The starting design was a 66-residue helical minibinder modelled against mitochondrial inner membrane protease subunit 2 from Rhabditomorpha.

Target sequence: MLRFTVRMASSACVAVTMFDVVGHPAVVTGASMAPTLEGSDARWWHRDLVWLTPWGTHKPRVGDVITFVSPREPDKIHIKRVTAVEGEIVRPKHRNELLLVPKGCCWMESDNPVNANDSNIYGPVSRGLMKNRATHVIWPPSRWQRL

Starting design: MMKLLKKIEKILEKNPKDYKKAIKKIRKELKKTKDKKDRKLIKIILEMVIEDANKNEGVKLSLKDV

Modelled complex:
């Protein structure tokens, strides 16, 4: 028996292809990626809208902006920048020591240095927690950019 | 595309709490727009307005109903 389930949410239809990649839109929330991403304004249309794709999360590269499950708050999704990949050495900001980024992990940092809740707090992030890569800011028009 | 997006932005700025008015005006822009990529982006923005309206007013609106 062939069971066909149509999960037709308006967002799902738009998620098929945009900017030559499969993905979906998401509104940035919070200040952690400021000034790269604007997510603090109460008015959602003043916040950045990004295009998220699952493509490329299996082999993250330094500079990629990636959404991932928070290691300390499993119900929450963080968006941060990859600043180091497996096999690279980092110096966590609050520690006077060097750490080797383990195999299968990345070092994820906020672009906003103020009170950053990132790998400097919770350590390397497993690729298994990564959900999407942010490819573009697609709204507002004045902030359109490739990430 | 940028001209069109700036027009949509102005509609939102002029109608920050009047969701029905904003939705109506954005839908008019969608009907005028023939470019496939432009239509997709307008639909994304329209859906976000509808979702915001549903959260704030407790009304169930959809892209089909608007």
């Amino acid at each position: 028996m062939l069971r066909f389930t149509v999960r037709m949410a308006s967002s799902a239809c738009v998620a098929v292809t945009m900017f030559d990649v499969v993905g979906h839109p998401a509104v940035v929330t919070g200040a952690s990626m400021a000034p790269t991403l604007e997510g603090s304004d109460a008015r959602w249309w003043h916040r950045d809208l990004v295009w998220l794709t699952p493509w490329g999360t299996h082999k993250p590269r330094v500079g990629d902006v990636i959404t991932f499950v928070s290691p300390r708050e499993p119900d929450k999704i963080h968006i941060k920048r990859v600043t180091a990949v497996e096999g690279e050495i980092v110096r966590p900001k609050h520690r006077n020591e060097l750490l080797l980024v383990p195999k299968g992990c990345c070092w994820m940092e906020s672009d906003n240095p103020v009170n950053a809740n990132d790998s400097n707090i919770y350590g390397p992030v497993s690729r298994g927690l990564m959900k999407n890569r942010a490819t573009h800011v697609i709204w507002p028009p004045s902030r359109w950019q490739r990430l | 595309m940028m001209k069109l997006l700036k027009k949509i932005e102005k509609i939102l700025e002029k109608n920050p709490k009047d969701y029905k008015k904003a939705i109506k005006k954005i839908r008019k822009e969608l009907k005028k727009t023939k470019d496939k990529k432009d239509r997709k982006l307008i639909k994304i923005i329209l859906e976000m307005v509808i979702e915001d309206a549903n959260k704030n007013e407790g009304v169930k609106l959809s892209l089909k109903d608007v």

Binder helix 1 lay along the target loop containing Pro141 and Trp144 and reached target Trp45 and His46, to which binder Glu13 hydrogen-bonded. Helix 3 ran past target Met18, Pro25, Val27 and Leu49, and both helices touched target Trp44 and Trp139. All structures and binding effects described here were inferred by computation, not observed in experiments.

## Mutant 1

The pair p.Ile45Arg/p.Leu63Lys ranked far lower than the starting design and gave no reliable pose. Binder Ile45 had rested against target Trp139, while Leu63 had no lasting target contact. A charged arginine may have suited that hydrophobic site poorly, though neither substitution was tested alone.

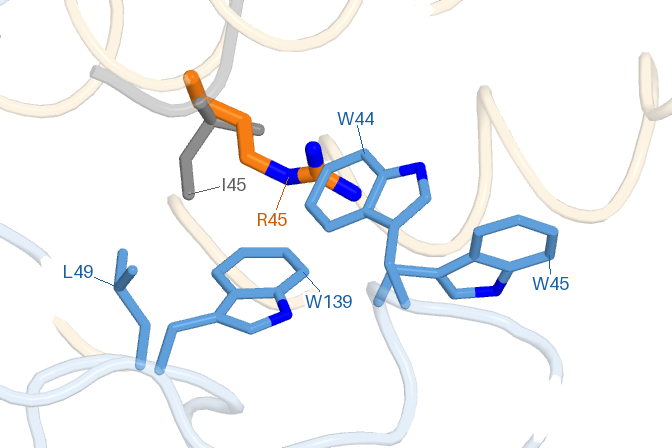
The p.Ile45Arg variant laid onto the earlier pose near target Trp44, Trp45, Leu49 and Trp139, with the old side chain gray, the new one orange and target residues blue. Throughout, dashed lines are the polar contacts of just the one model drawn; only those that persist from model to model count as bonds in the text.

## Mutant 2

With p.Leu12Val/p.Ile45Phe, the design was predicted to bind worse, and its placement was uncertain. Binder Leu12 had touched target Trp44, Trp45 and Trp139. Valine may have been too short to span them, or phenylalanine at position 45 too bulky beside Trp139.

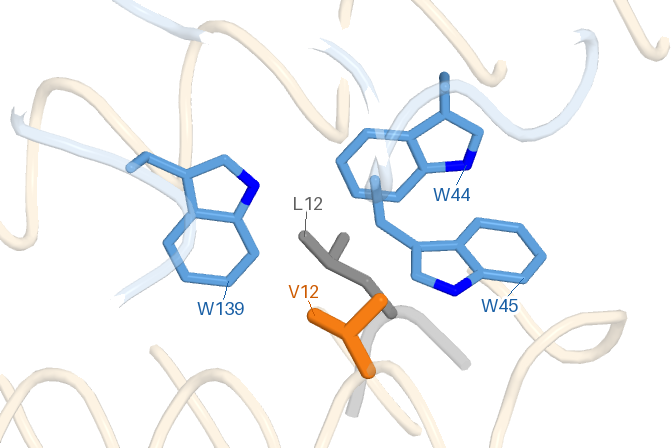
The p.Leu12Val substitution beside target Trp44, Trp45 and Trp139.

## Mutant 3

The combination p.Leu5Gln/p.Lys40Gln was predicted to be tolerated, ranking about level with the starting design, which remained the running best. Binder Gln5 kept leucine's contacts with target Trp139 and Pro141, reached Pro140 and hydrogen-bonded to Ser142. Gln40 still touched target Met18 but lacked lysine's hydrogen bond to the Thr17 backbone. As the pose shifted, binder Glu13 gained a salt bridge to target Arg43, while binder Lys6 and Glu9 lost packing. Gains and losses may have cancelled.

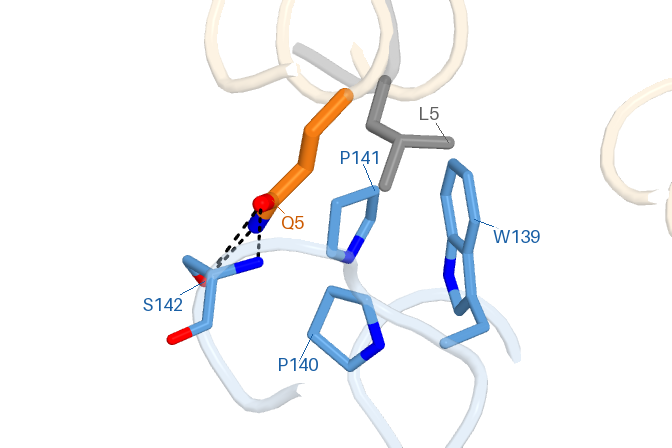
The p.Leu5Gln substitution near target Trp139, Pro140, Pro141 and Ser142, with the old binder laid onto the new pose.

## Mutant 4

Introducing p.Lys37Pro/p.Lys40Thr was predicted to be advantageous, and this mutant became the running best. Binder position 37 had no persistent target contact before or after. Thr40 touched target Val14, replacing lysine's contacts with Thr17 and Met18. The binder shifted so that its Glu9 hydrogen-bonded to target Ser142 and its Tyr19 met target Trp44, although helix 3 lost some packing. The benefit may have come from this repositioning, with each substitution's share unknown.

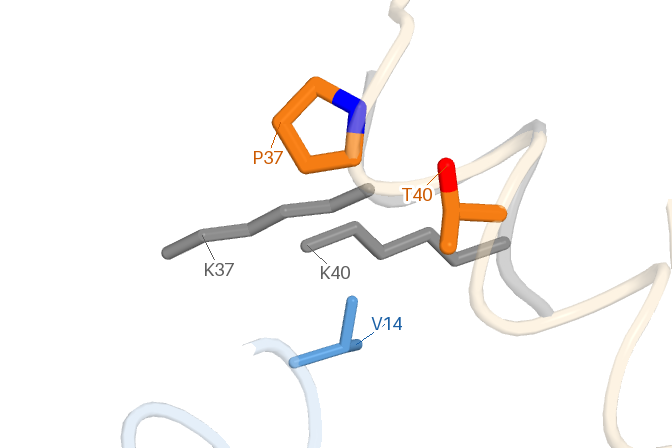
The p.Lys37Pro/p.Lys40Thr substitutions and target Val14, with the old binder laid onto the new pose.

## Mutant 5

The p.Lys6Trp/p.Tyr19Leu mutant ranked lower than the running best. Binder Trp6 kept the contact with target Pro141 and added Ser142, and Leu19 touched target Trp44 as tyrosine had. Binder Leu41 lost target Met18, but other packing appeared, so the contacts did not readily explain the decline.

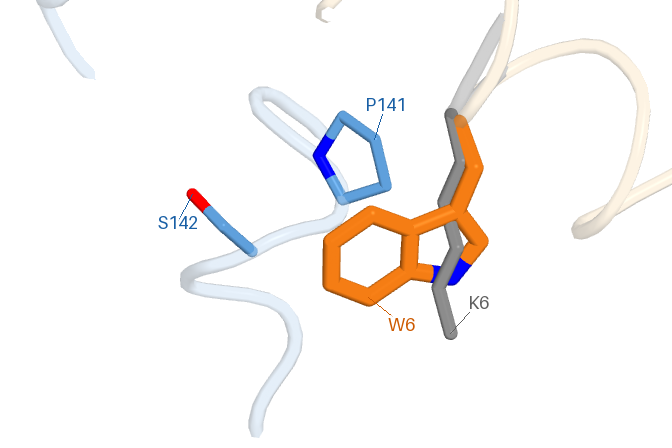
The p.Lys6Trp substitution beside target Pro141 and Ser142.

## Mutant 6

Together, p.Glu13Ala/p.Ala53Gly were predicted to be severely damaging, leaving no dependable pose. Binder Glu13 had hydrogen-bonded to target Trp45 and His46, which alanine's side chain cannot do. Glycine removed the methyl group that had touched target Trp44 and may have loosened helix 3. Either loss could have mattered.

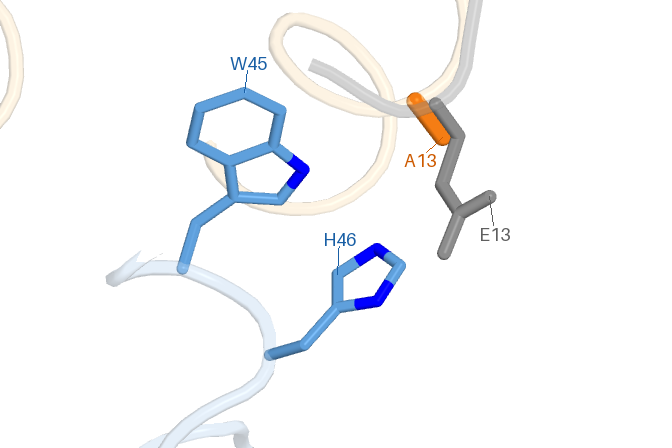
The p.Glu13Ala substitution beside target Trp45 and His46.

## Mutant 7

On its own, p.Ile44Phe was predicted to bind worse. Binder Ile44 had touched target Met8 and Val14, whereas phenylalanine lay against Pro25, Val27 and Leu49 in a shifted pose. Binder Tyr19, Leu41 and Met48 lost their respective contacts with target Trp44, Met18 and Pro25. Despite new contacts to Trp44 from binder Met48 and Asp52, accommodating the ring in this background apparently cost more than it gained.

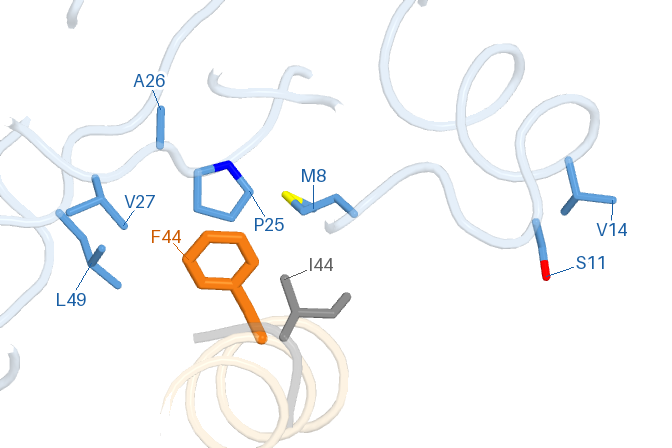
The p.Ile44Phe substitution among target Met8, Val14, Pro25, Val27 and Leu49.

## Mutant 8

The pair p.Leu12Phe/p.Leu41Ile ranked higher and was carried forward as the running best. Binder Phe12 touched the same target Trp44, Trp45 and Trp139 as leucine, plausibly filling the space between their rings more fully. Ile41 lacked leucine's steady contact with target Met18 in this model, while binder Tyr19 gained target Trp45 and binder Leu46 gained target Trp139. The improvement belonged to the pair as a whole.

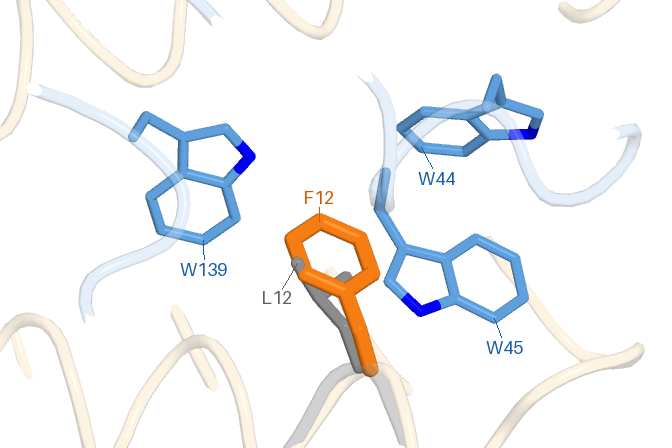
The p.Leu12Phe substitution among target Trp44, Trp45 and Trp139.

## Mutant 9

After p.Leu5Ile/p.Leu46Ile, predicted binding was much worse and the binder could not be placed reliably. Both binder leucines had touched target Trp139, and Leu5 also reached Pro141 and Trp144. Isoleucine branches next to the backbone, which may have disturbed the helical packing at either site.

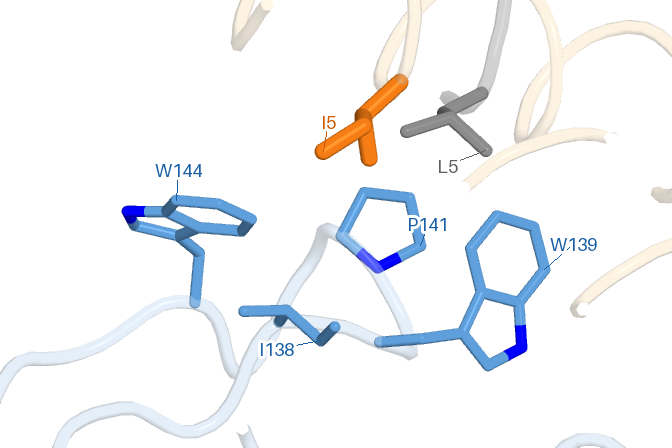
The p.Leu5Ile substitution near target Ile138, Trp139, Pro141 and Trp144.

## Mutant 10

Made in the background containing Phe12 and Ile41, p.Ile44Phe ranked higher and became the running best. Here binder Ile44 had no consistent target contact, and phenylalanine reached target Pro25 and Trp51, at the cost of binder Ile45's contact with target Leu49. Unlike in mutant 7, the ring had no existing contacts at its own position to give up, which may explain the reversal.

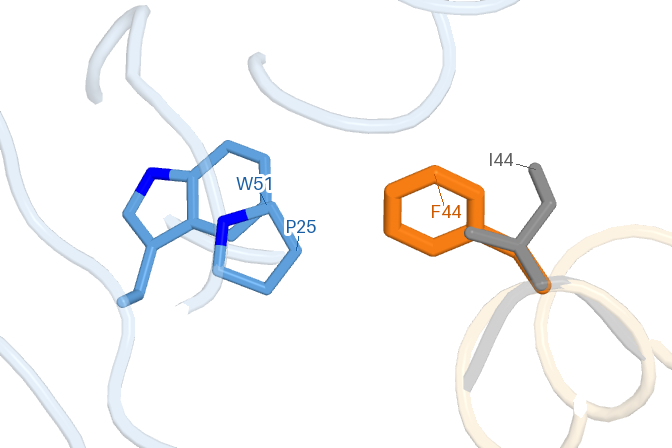
The p.Ile44Phe substitution beside target Pro25 and Trp51, with the old binder laid onto the new pose.

## Mutant 11

The single substitution p.Phe12Met was predicted to be highly damaging. Binder Met12 still touched target Trp44, Trp45 and Trp139, but neighbouring Glu13 lost its hydrogen bonds to target Trp45 and His46. New contacts to Trp44 from binder Pro16 and Ala22 did not compensate. A rigid ring may have held this end of helix 1 in place better than a flexible chain.

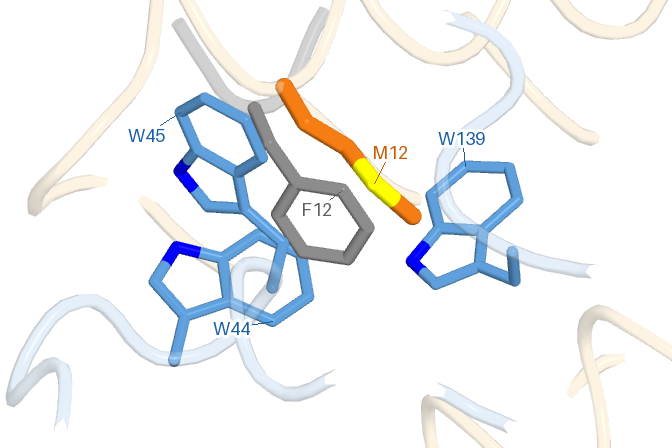
The p.Phe12Met substitution among target Trp44, Trp45 and Trp139.

## Mutant 12

The p.Ala53Ile/p.Glu57Asp mutant ranked far lower. Binder Ile53 kept alanine's contact with target Trp44, but the shorter Asp57 only grazed that ring and lacked glutamate's salt bridge to target Arg47. Binder Asp52 paired with Arg47 instead, yet binder Glu13 again lost its hydrogen bonds. Extra bulk at 53 or reduced reach at 57 may have unsettled the fit.

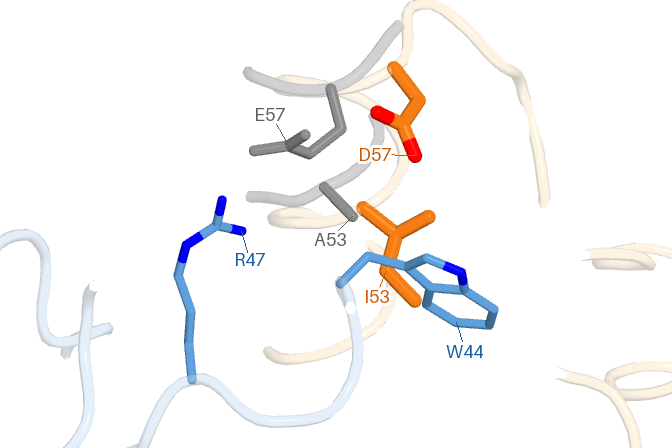
The p.Ala53Ile/p.Glu57Asp substitutions beside target Trp44 and Arg47.

## Mutant 13

Combining p.Tyr19Glu/p.Ile45Pro gave worse predicted binding. Binder Glu19 hydrogen-bonded to target Trp44 but gave up tyrosine's contact with Trp45. Pro45 only brushed target Trp139, where isoleucine had packed, and may have distorted helix 3. Binder Ile8 also lost Trp139, and binder Leu5 lost target Trp144.

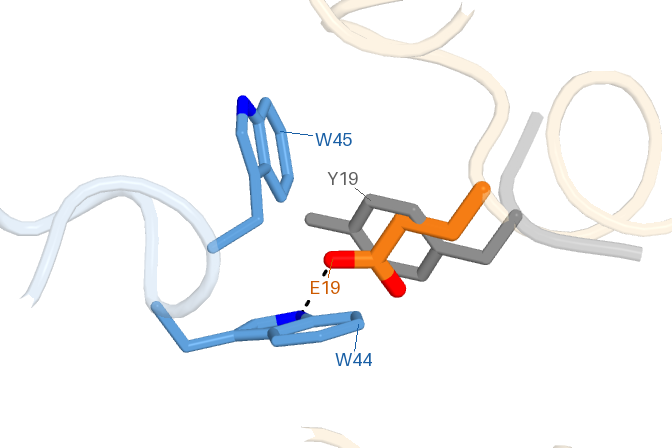
The p.Tyr19Glu substitution beside target Trp44 and Trp45.

## Mutant 14

By itself, p.Glu9Thr ranked much lower, with no trustworthy pose. Binder Glu9 had lain against target Pro140 and Pro141 and hydrogen-bonded to both the backbone and side chain of Ser142. Threonine, though polar, was probably too short to do the same.

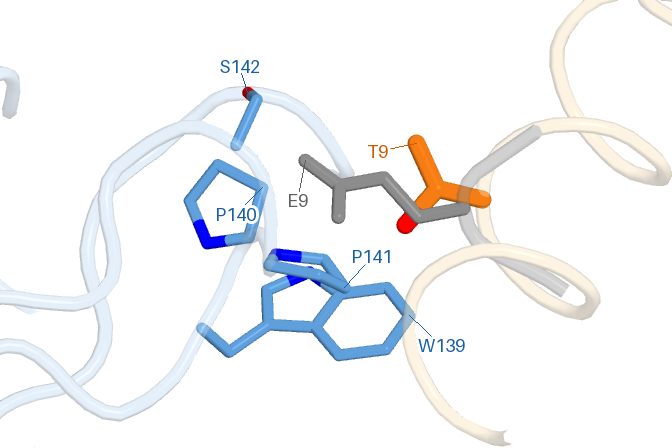
The p.Glu9Thr substitution near target Trp139, Pro140, Pro141 and Ser142.

## Mutant 15

The pair p.Tyr19Trp/p.Asp52Val was predicted to bind far worse. Binder Trp19 retained the contacts with target Trp44 and Trp45, and Val52 that with target Val27. The losses lay elsewhere: binder Met1 and Ile41, which both touched target Met18 in the running best, parted from it, and binder Phe44 left target Trp51. The local contacts did not explain so large a drop.

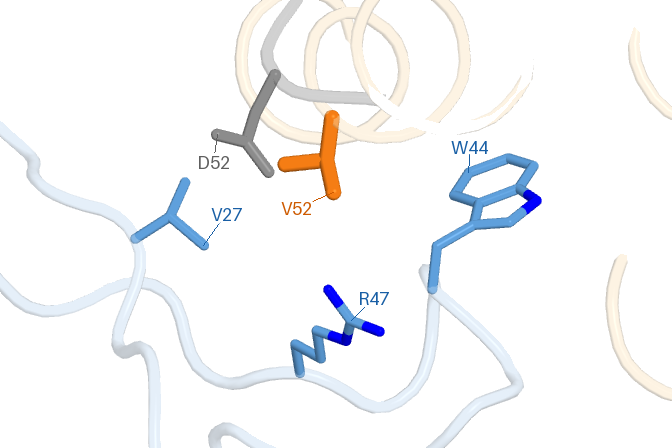
The p.Asp52Val substitution near target Val27, Trp44 and Arg47.

## Mutant 16

With p.Glu9Val/p.Ile41Pro, the design ranked far lower and had no well-defined pose. Valine, like threonine, lacked binder Glu9's reach toward target Ser142, and its side chain could not hydrogen-bond. Proline replaced a residue touching target Met18 and may also have strained helix 3.

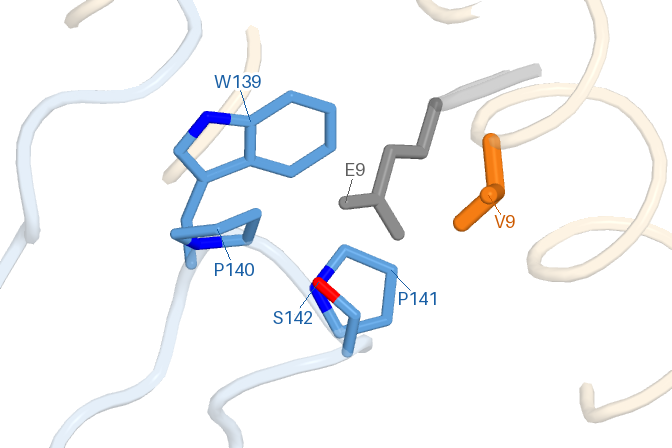
The p.Glu9Val variant laid onto the earlier pose near target Trp139, Pro140, Pro141 and Ser142.

## The overall best design

Mutant 10 was the overall best, carrying p.Leu12Phe/p.Lys37Pro/p.Lys40Thr/p.Leu41Ile/p.Ile44Phe. It ranked far higher than the starting design, and its interface was predicted with confidence.

Final design: MMKLLKKIEKIFEKNPKDYKKAIKKIRKELKKTKDKPDRTIIKFILEMVIEDANKNEGVKLSLKDV

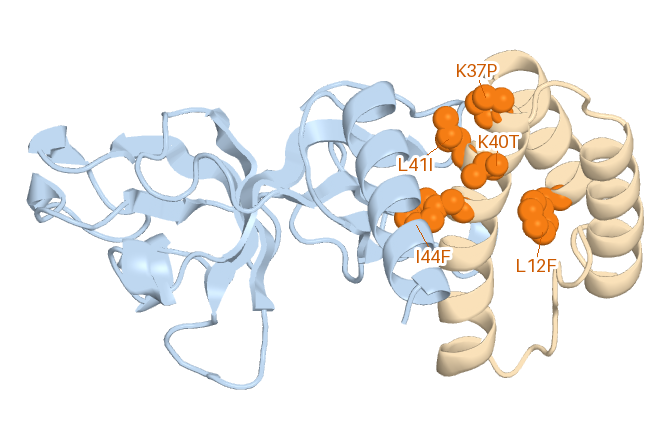
The whole final complex, with the target pale blue, the binder pale orange and the side chains that differ from the start shown as orange spheres.

## What this target wants from a binder

The predictions favored hydrophobic packing around target Trp44, Trp45 and Trp139, flanked by long polar side chains. At binder position 12, which touched all of these rings, phenylalanine was clearly preferred to methionine. Glutamate was favored at 9, reaching target Ser142. Glutamates at 13, bonding to target Trp45 and His46, and at 57, pairing with target Arg47, also appeared worth keeping, though they were changed only in paired substitutions. Phenylalanine at 44 helped by covering target Pro25 and Trp51, but only after Phe12 and Ile41 were in place.

The best model also retained binder Leu5, Ile45 and Leu46 against target Trp139, and binder Tyr19 and the small Ala53 against target Trp44. The predictions argued against short, branched residues at 9 and, less directly, against proline at 41 or 45 and any change that displaced Glu13's hydrogen bonds. Keeping the same contact partners, or adding hydrophobic bulk, was not enough to ensure better predicted binding.